Mutating a helical minibinder against a thermonuclease family protein

The starting design is a 63-residue minibinder of three helices, modelled against a largely loop-built surface of a thermonuclease family protein from Oleomonas cavernae. Every structure and binding outcome here comes from prediction, and none has been measured.

Target sequence: MLAVFEPGPPTPPGAVVGRASVVDGDTIEIHGERIRMFGIDAPESGQLCQDAKGSDYRCSQQAANHLDGLIGWSTVSCEGSERDRYGRLIATCTARGQDLSEKMVRDGWAMAFTRYSSRYVGAEAAAKAAGNGIWTGSFTPPWEWREAHR

Starting design: EMTLREFLARSYAEMRAEFERLYAAGDDEGLERMFRRLSADPMVEAFLGDELEELEEEWEARR

On the binder's first helix, Leu4 and Phe7 rest against target Tyr116, while Arg5 pairs with target Glu82 and Glu14 with target Arg115. The second helix lies along target Arg146, Glu147 and Arg150. Binder Asp41, Pro42 and Met43, leading into the third helix, gather around target Phe113. Binder Glu45, Ala46 and Phe47 then follow the target loop from Glu82 to Tyr86, where target Arg85 attracts several of the binder's acidic side chains. Below, residues belong to the binder unless identified as the target's.

1. Glu1Asp/Asp41Phe/Val44Trp/Gly49Tyr ranks lower than the starting design, which remains the running best. The variant cannot be placed reliably on the target. Glu1, Val44 and Gly49 only graze the target in the starting design, but Asp41 lies against target Phe113 and forms a salt bridge with target Arg115. Losing that charge or crowding the interface with aromatic rings could be responsible.

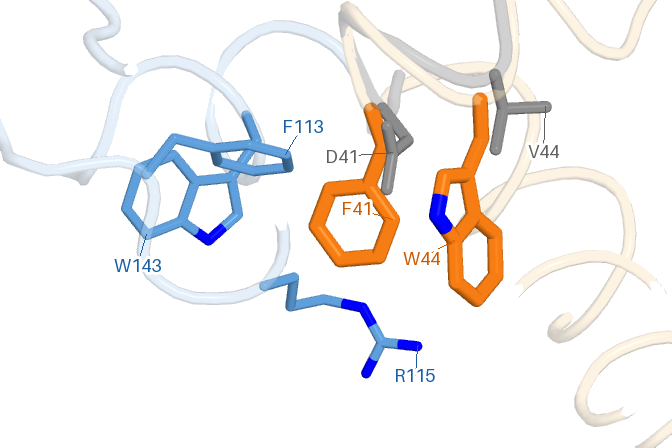
Asp41Phe and Val44Trp near target Phe113, Arg115 and Trp143, with old side chains in gray, new ones in orange and target residues in blue. Only one of the repeated predictions is pictured each time, with dashes for its possible hydrogen bonds; the text counts only contacts that most of the models share.

2. With Leu38Ala/Ala40Gly, predicted binding is improved, and both mutations are carried forward. Position 38, on the second helix, has no lasting target contact before or after. Gly40 keeps the backbone hydrogen bond to target Arg146 but gives up alanine's packing against target Arg146 and Glu147. Smaller residues may let the helix settle more comfortably, though the contacts show no clear gain.

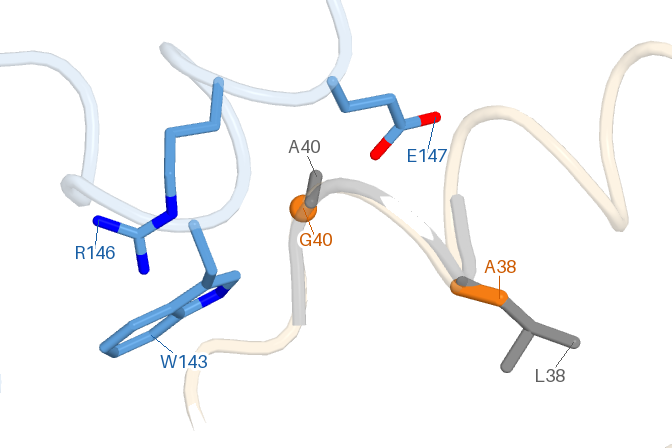
Ala40Gly and Leu38Ala, with target Trp143, Arg146 and Glu147.

3. The predicted effect of Phe47Trp is strongly negative. Phe47 nestles against target Ile90 and the target loop residues Glu82, Arg83 and Asp84, whereas the tryptophan design has no dependable bound arrangement. The larger ring probably exceeds the space available.

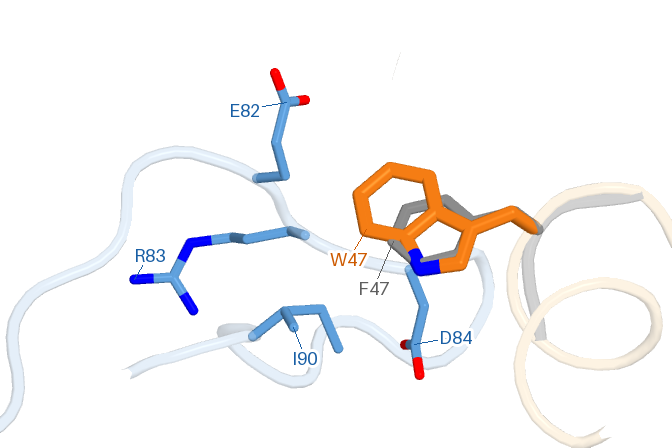
Phe47Trp overlaid on the earlier design's pose, among target Glu82, Arg83, Asp84 and Ile90.

4. Arg36Lys/Glu45Ser/Ala46Val/Gly49Leu ranks far below the running best, and its placement is uncertain. Glu45 ordinarily forms a salt bridge with target Arg85 and a hydrogen bond with target Tyr86, while Ala46 bonds backbone to backbone with that same arginine. Serine lacks the charge and reach, and branched valine may obstruct the close approach. Altering Arg36, which lies against target Epsilon-free side chains Glu147 and Arg150, or enlarging Gly49 may also contribute.

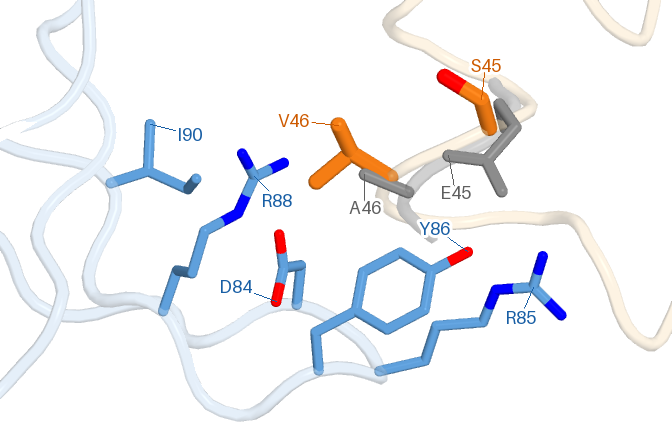
Ala46Val and Glu45Ser overlaid on the earlier design's pose, beside target Asp84, Arg85 and Tyr86.

5. For Glu1Phe/Phe35Ser, predicted binding is reduced. The first residue loses its faint contact with target Ser117 and Ser118, while Ser35 gains a hydrogen bond to target Arg150, which phenylalanine only brushes. The new bond apparently does not offset the cost of one or both mutations.

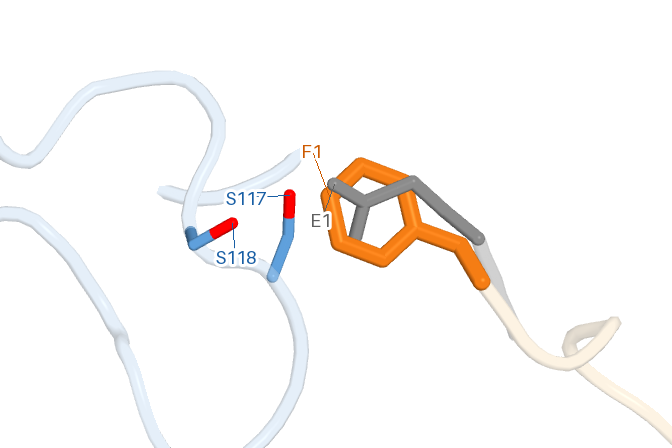
Glu1Phe, with target Ser117 and Ser118.

6. Met43Gln sharply reduces predicted binding. Met43, early in the third helix, leans on target Phe113, and with glutamine no convincing complex emerges. The two side chains are similar in size, which suggests that a polar amide is unwelcome against this aromatic surface.

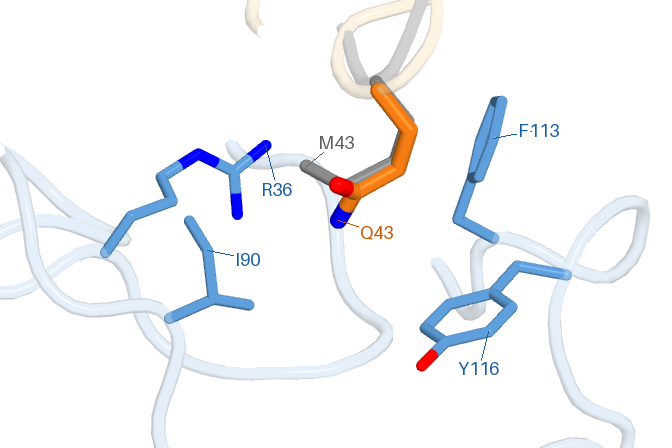
Met43Gln among target Arg36, Ile90, Phe113 and Tyr116.

7. Phe35Asp/Arg37His/Ser39Gln/Ala46Tyr has a large negative predicted effect and leaves the docking unresolved. In the running best, Ser39 hydrogen-bonds to target Arg150 and Ala46 sits close against target Asp84 and Arg85, while the other two positions are peripheral. Larger side chains at 39 and 46 could push the partners apart, but no single mutation can be blamed.

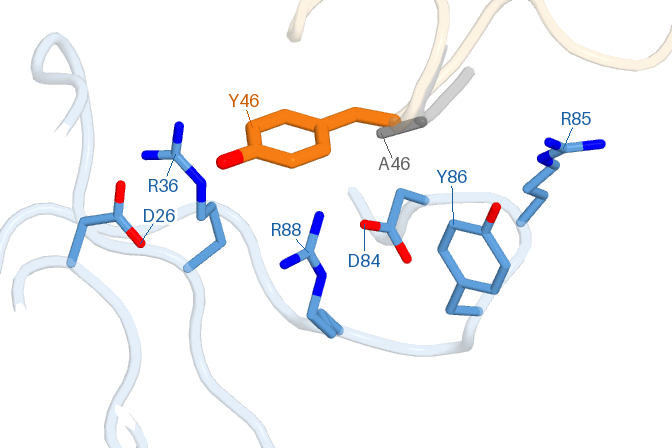
Ala46Tyr overlaid on the earlier design's pose, near target Asp84, Arg85, Tyr86 and Arg88.

8. Arg37Ile/Phe47Tyr ranks much lower, with no trustworthy fit to the target. Arg37 hardly reaches target Glu147, so suspicion falls on Phe47 in its niche beside target Ile90. Tyrosine adds only a hydroxyl, yet the tryptophan result also suggests little spare room there.

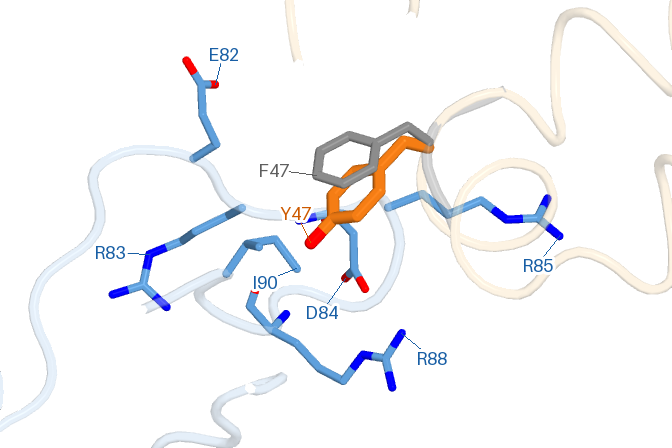
Phe47Tyr overlaid on the earlier design's pose, with target Glu82, Arg83, Asp84 and Ile90.

9. Glu51Pro greatly improves predicted binding and joins the running best. Glu51, in the third helix, has no persistent target contact, and proline only skims target Ala3. Elsewhere, however, Leu4 and Met43 both gain packing against target Ile90. Because proline restricts the backbone and often bends a helix, it may act by reshaping the binder so that these hydrophobic residues seat better.

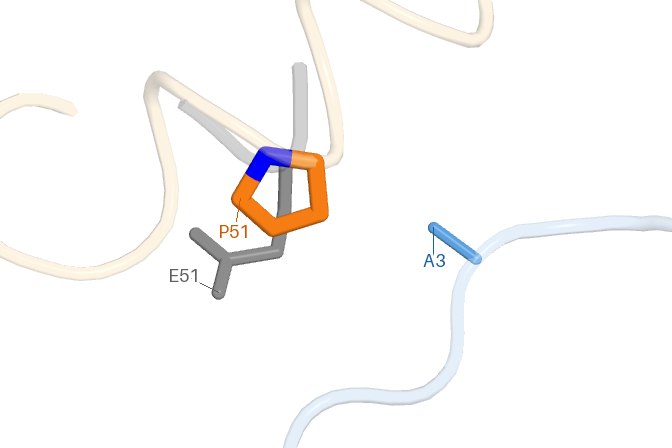
Glu51Pro near target Ala3, with the old binder overlaid on the new pose.

10. With Met34Phe, predicted binding is greatly reduced. Neither residue at this second-helix position holds a contact with the target. Asp41 and Met43 gain contacts with target Tyr116, while Leu4 loses its packing there and Arg36 loses its packing on target Arg150. The ring may shift the binder's helices, although these mixed changes do not explain so large a drop.

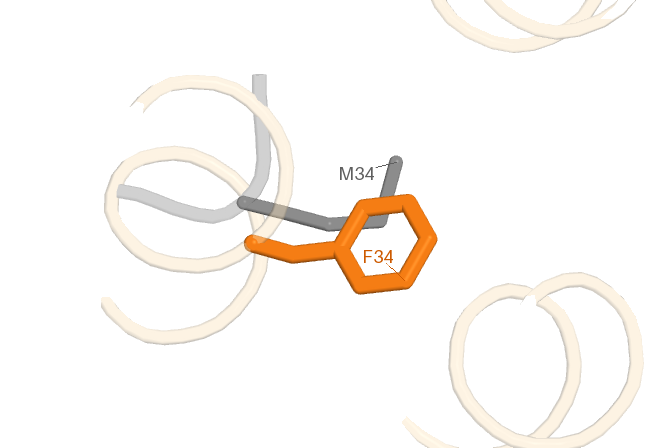
Met34Phe, with no target residue close enough to be drawn.

11. The predicted effect of Met43Phe/Glu45Asp is strongly negative, and the binder finds no well-defined position. Met43 now fits against target Arg36 and Ile90, where a rigid ring may be harder to accommodate than a flexible chain. Aspartate keeps the charge of Glu45 but may be too short to engage target Arg85 and Tyr86 in the same way.

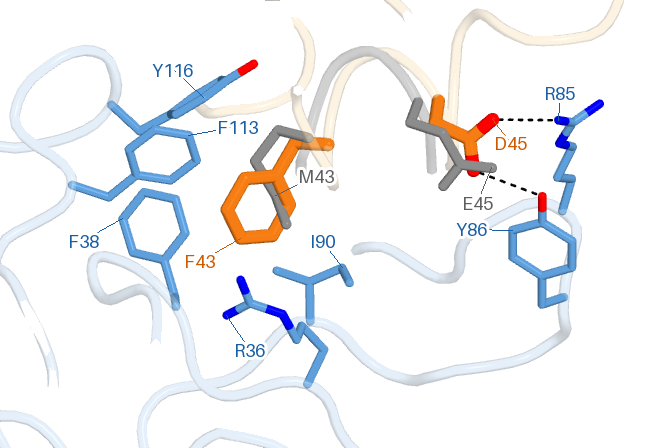
Met43Phe and Glu45Asp, with target Arg36, Arg85, Tyr86, Ile90 and Phe113.

12. Glu53Val/Glu56Leu ranks far lower than the running best. These third-helix glutamates form salt bridges with target Arg85 and Arg150, respectively, and the variant cannot be docked with confidence. Hydrophobic side chains cannot pair with arginine's charge, so at least one of the bridges probably matters.

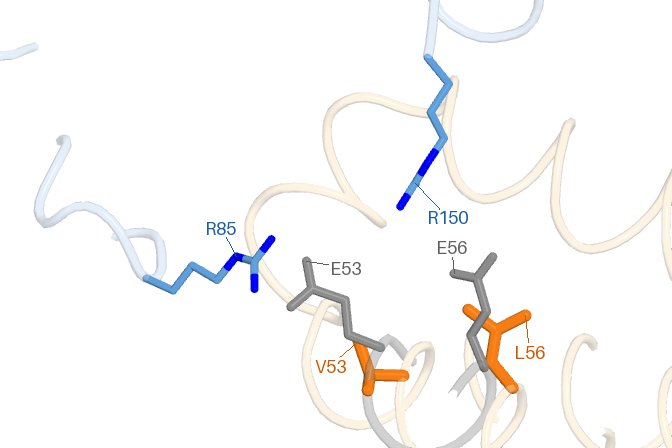
Glu53Val and Glu56Leu, with target Arg85 and Arg150.

13. Arg37His, this time alone, reduces predicted binding. Histidine forms a hydrogen bond with target Glu147, which arginine only grazes, and Arg5 gains packing on target Pro7. These gains do not account for the outcome, though losing a positive charge near the target's glutamate might.

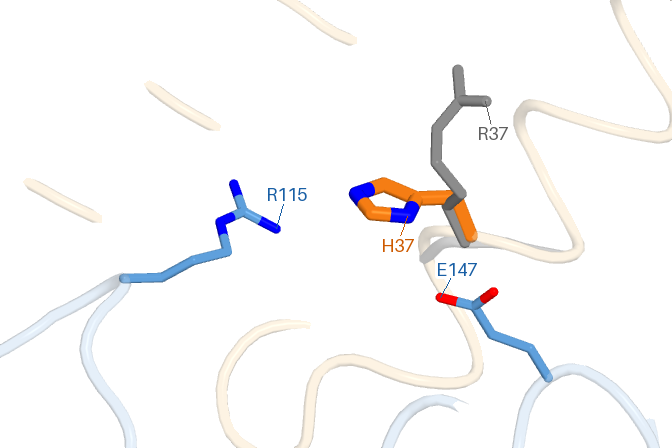
Arg37His near target Arg115 and Glu147.

14. Leu4Ile/Pro51Ser has a negative predicted effect. Isoleucine keeps leucine's contacts with target Glu82, Ile90 and Tyr116, and serine lightly meets target Ala3, Val4 and Phe5. Met43, however, loses its packing on target Arg36 and Ile90. Since its contact with target Ile90 arrives with Pro51, removing the proline is the likelier cause.

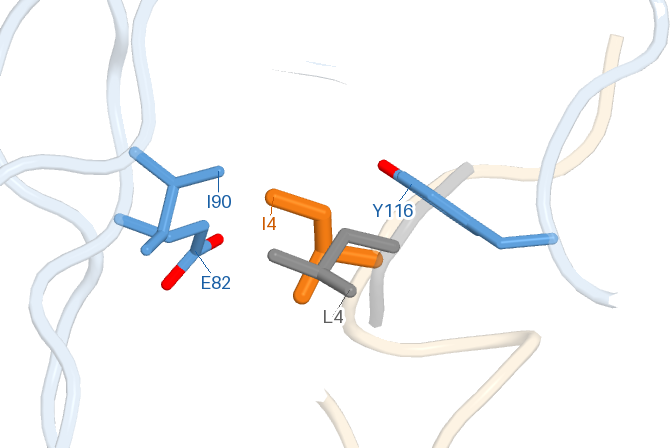
Leu4Ile among target Glu82, Ile90 and Tyr116.

15. For Gly40Lys/Asp41Ile, predicted binding is much reduced, and the modelled complex is unreliable. Lysine brings bulk and positive charge to a spot where the backbone bonds to target Arg146, while isoleucine removes the salt bridge to target Arg115. Both changes plausibly suit this arginine-rich surface poorly.

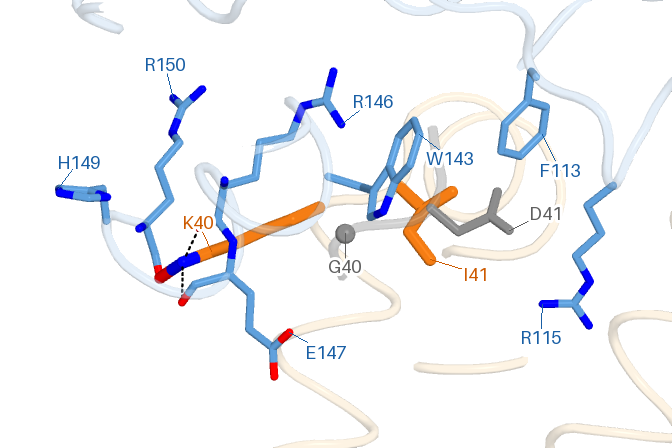
Gly40Lys and Asp41Ile, with target Phe113, Arg115, Trp143 and Arg146.

16. Leu4Ile/Arg36Ile leaves predicted binding essentially unchanged and is not carried forward. Ile4 again retains leucine's partners. Ile36 still lies against target Glu147 and Arg150 but lacks arginine's hydrogen bond to the backbone of that glutamate. Elsewhere, Arg5 picks up target Pro7 and Met43 loses target Arg36. The apparent tolerance of Ile4 supports attributing the decline in design 14 to Pro51Ser.

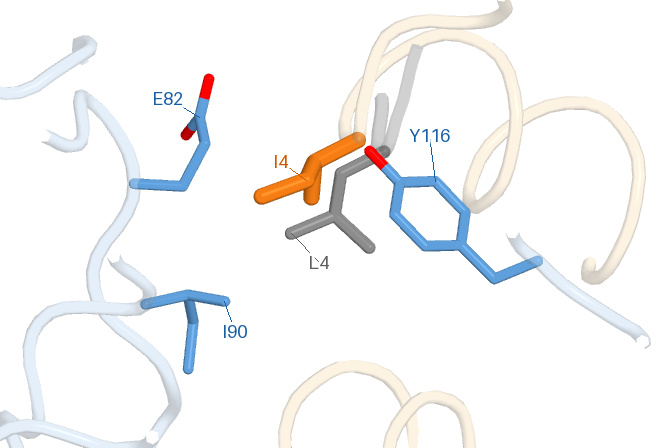
Leu4Ile beside target Glu82, Ile90 and Tyr116.

17. Arg5Asp/Ser39Asn ranks far lower, with no clear binding mode. Arg5 forms a salt bridge with target Glu82, hydrogen-bonds to the backbone of target Gly8 and rests on target Pro10. A short, negative aspartate would be expected to lose that reach and repel the glutamate. Changing Ser39, which lies against target Arg150, may add to the cost.

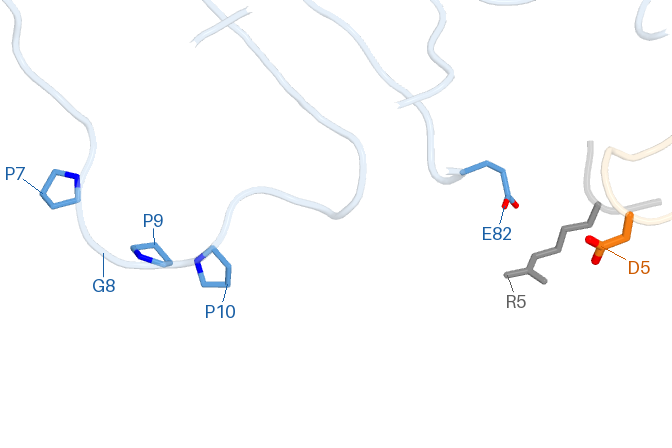
Arg5Asp near target Pro7, Gly8, Pro9, Pro10 and Glu82.

18. The predicted effect of Glu32Asp/Met34Phe/Glu58Leu/Glu60Lys is positive, and this design becomes the running best. Positions 32, 34 and 60 have no stable target contact, and position 58 only brushes target Leu2 before and after. Elsewhere, Leu4 gains target Phe38, and Arg5 gains target Pro7 and a hydrogen bond to the backbone of target Arg83, while Arg36 loses its packing on target Glu147. The benefit seems indirect and cannot be assigned to one mutation. Met34Phe ranks far lower on its own, so a mutation's solo result need not forecast a combination.

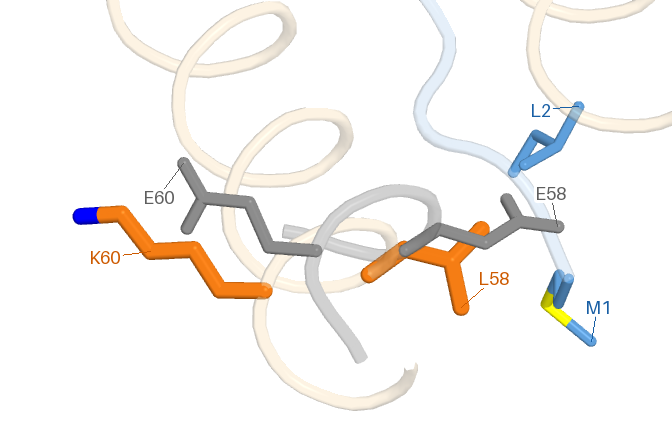
Glu58Leu and Glu60Lys, with target Met1 and Leu2.

Design 18 is the best overall, carrying Glu32Asp/Met34Phe/Leu38Ala/Ala40Gly/Glu51Pro/Glu58Leu/Glu60Lys. It ranks far higher than the starting design, and its interface is predicted with confidence.

Final design: EMTLREFLARSYAEMRAEFERLYAAGDDEGLDRFFRRASGDPMVEAFLGDPLEELEELWKARR

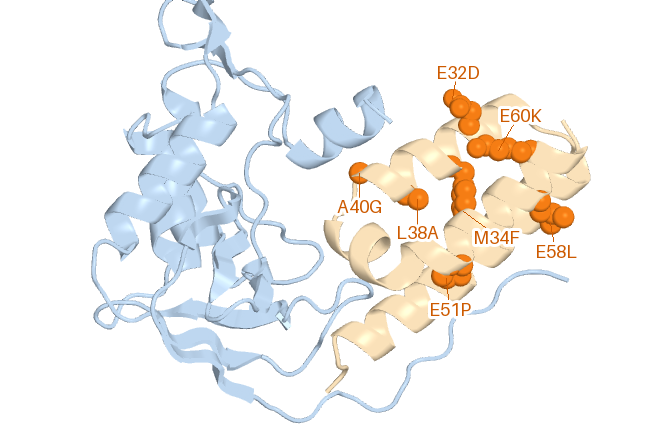
The whole final complex, with the target in pale blue, the binder in pale orange and side chains that differ from the start as orange spheres.

Against this target, the predictions favor a closely fitted hydrophobic center: phenylalanine at binder position 47 and methionine at 43 against target Ile90, with leucine or isoleucine at 4 against target Tyr116. Around it they favor complementary charges, with Asp41 facing target Arg115, Glu45 and Glu53 facing target Arg85, Glu56 facing target Arg150, and Arg5 facing target Glu82. Small residues appear to suit positions 40 and 46, where the binder's backbone bonds to the target. The evidence for these charged and small residues comes from combined mutations, so it is less direct.

The predictions disfavor enlarging Phe47, making position 43 polar, and removing or reversing the paired charges, and an added hydrogen bond does not by itself bring a higher rank. They favor keeping the central side chains intact and adjusting the scaffold that presents them, most clearly with proline at position 51.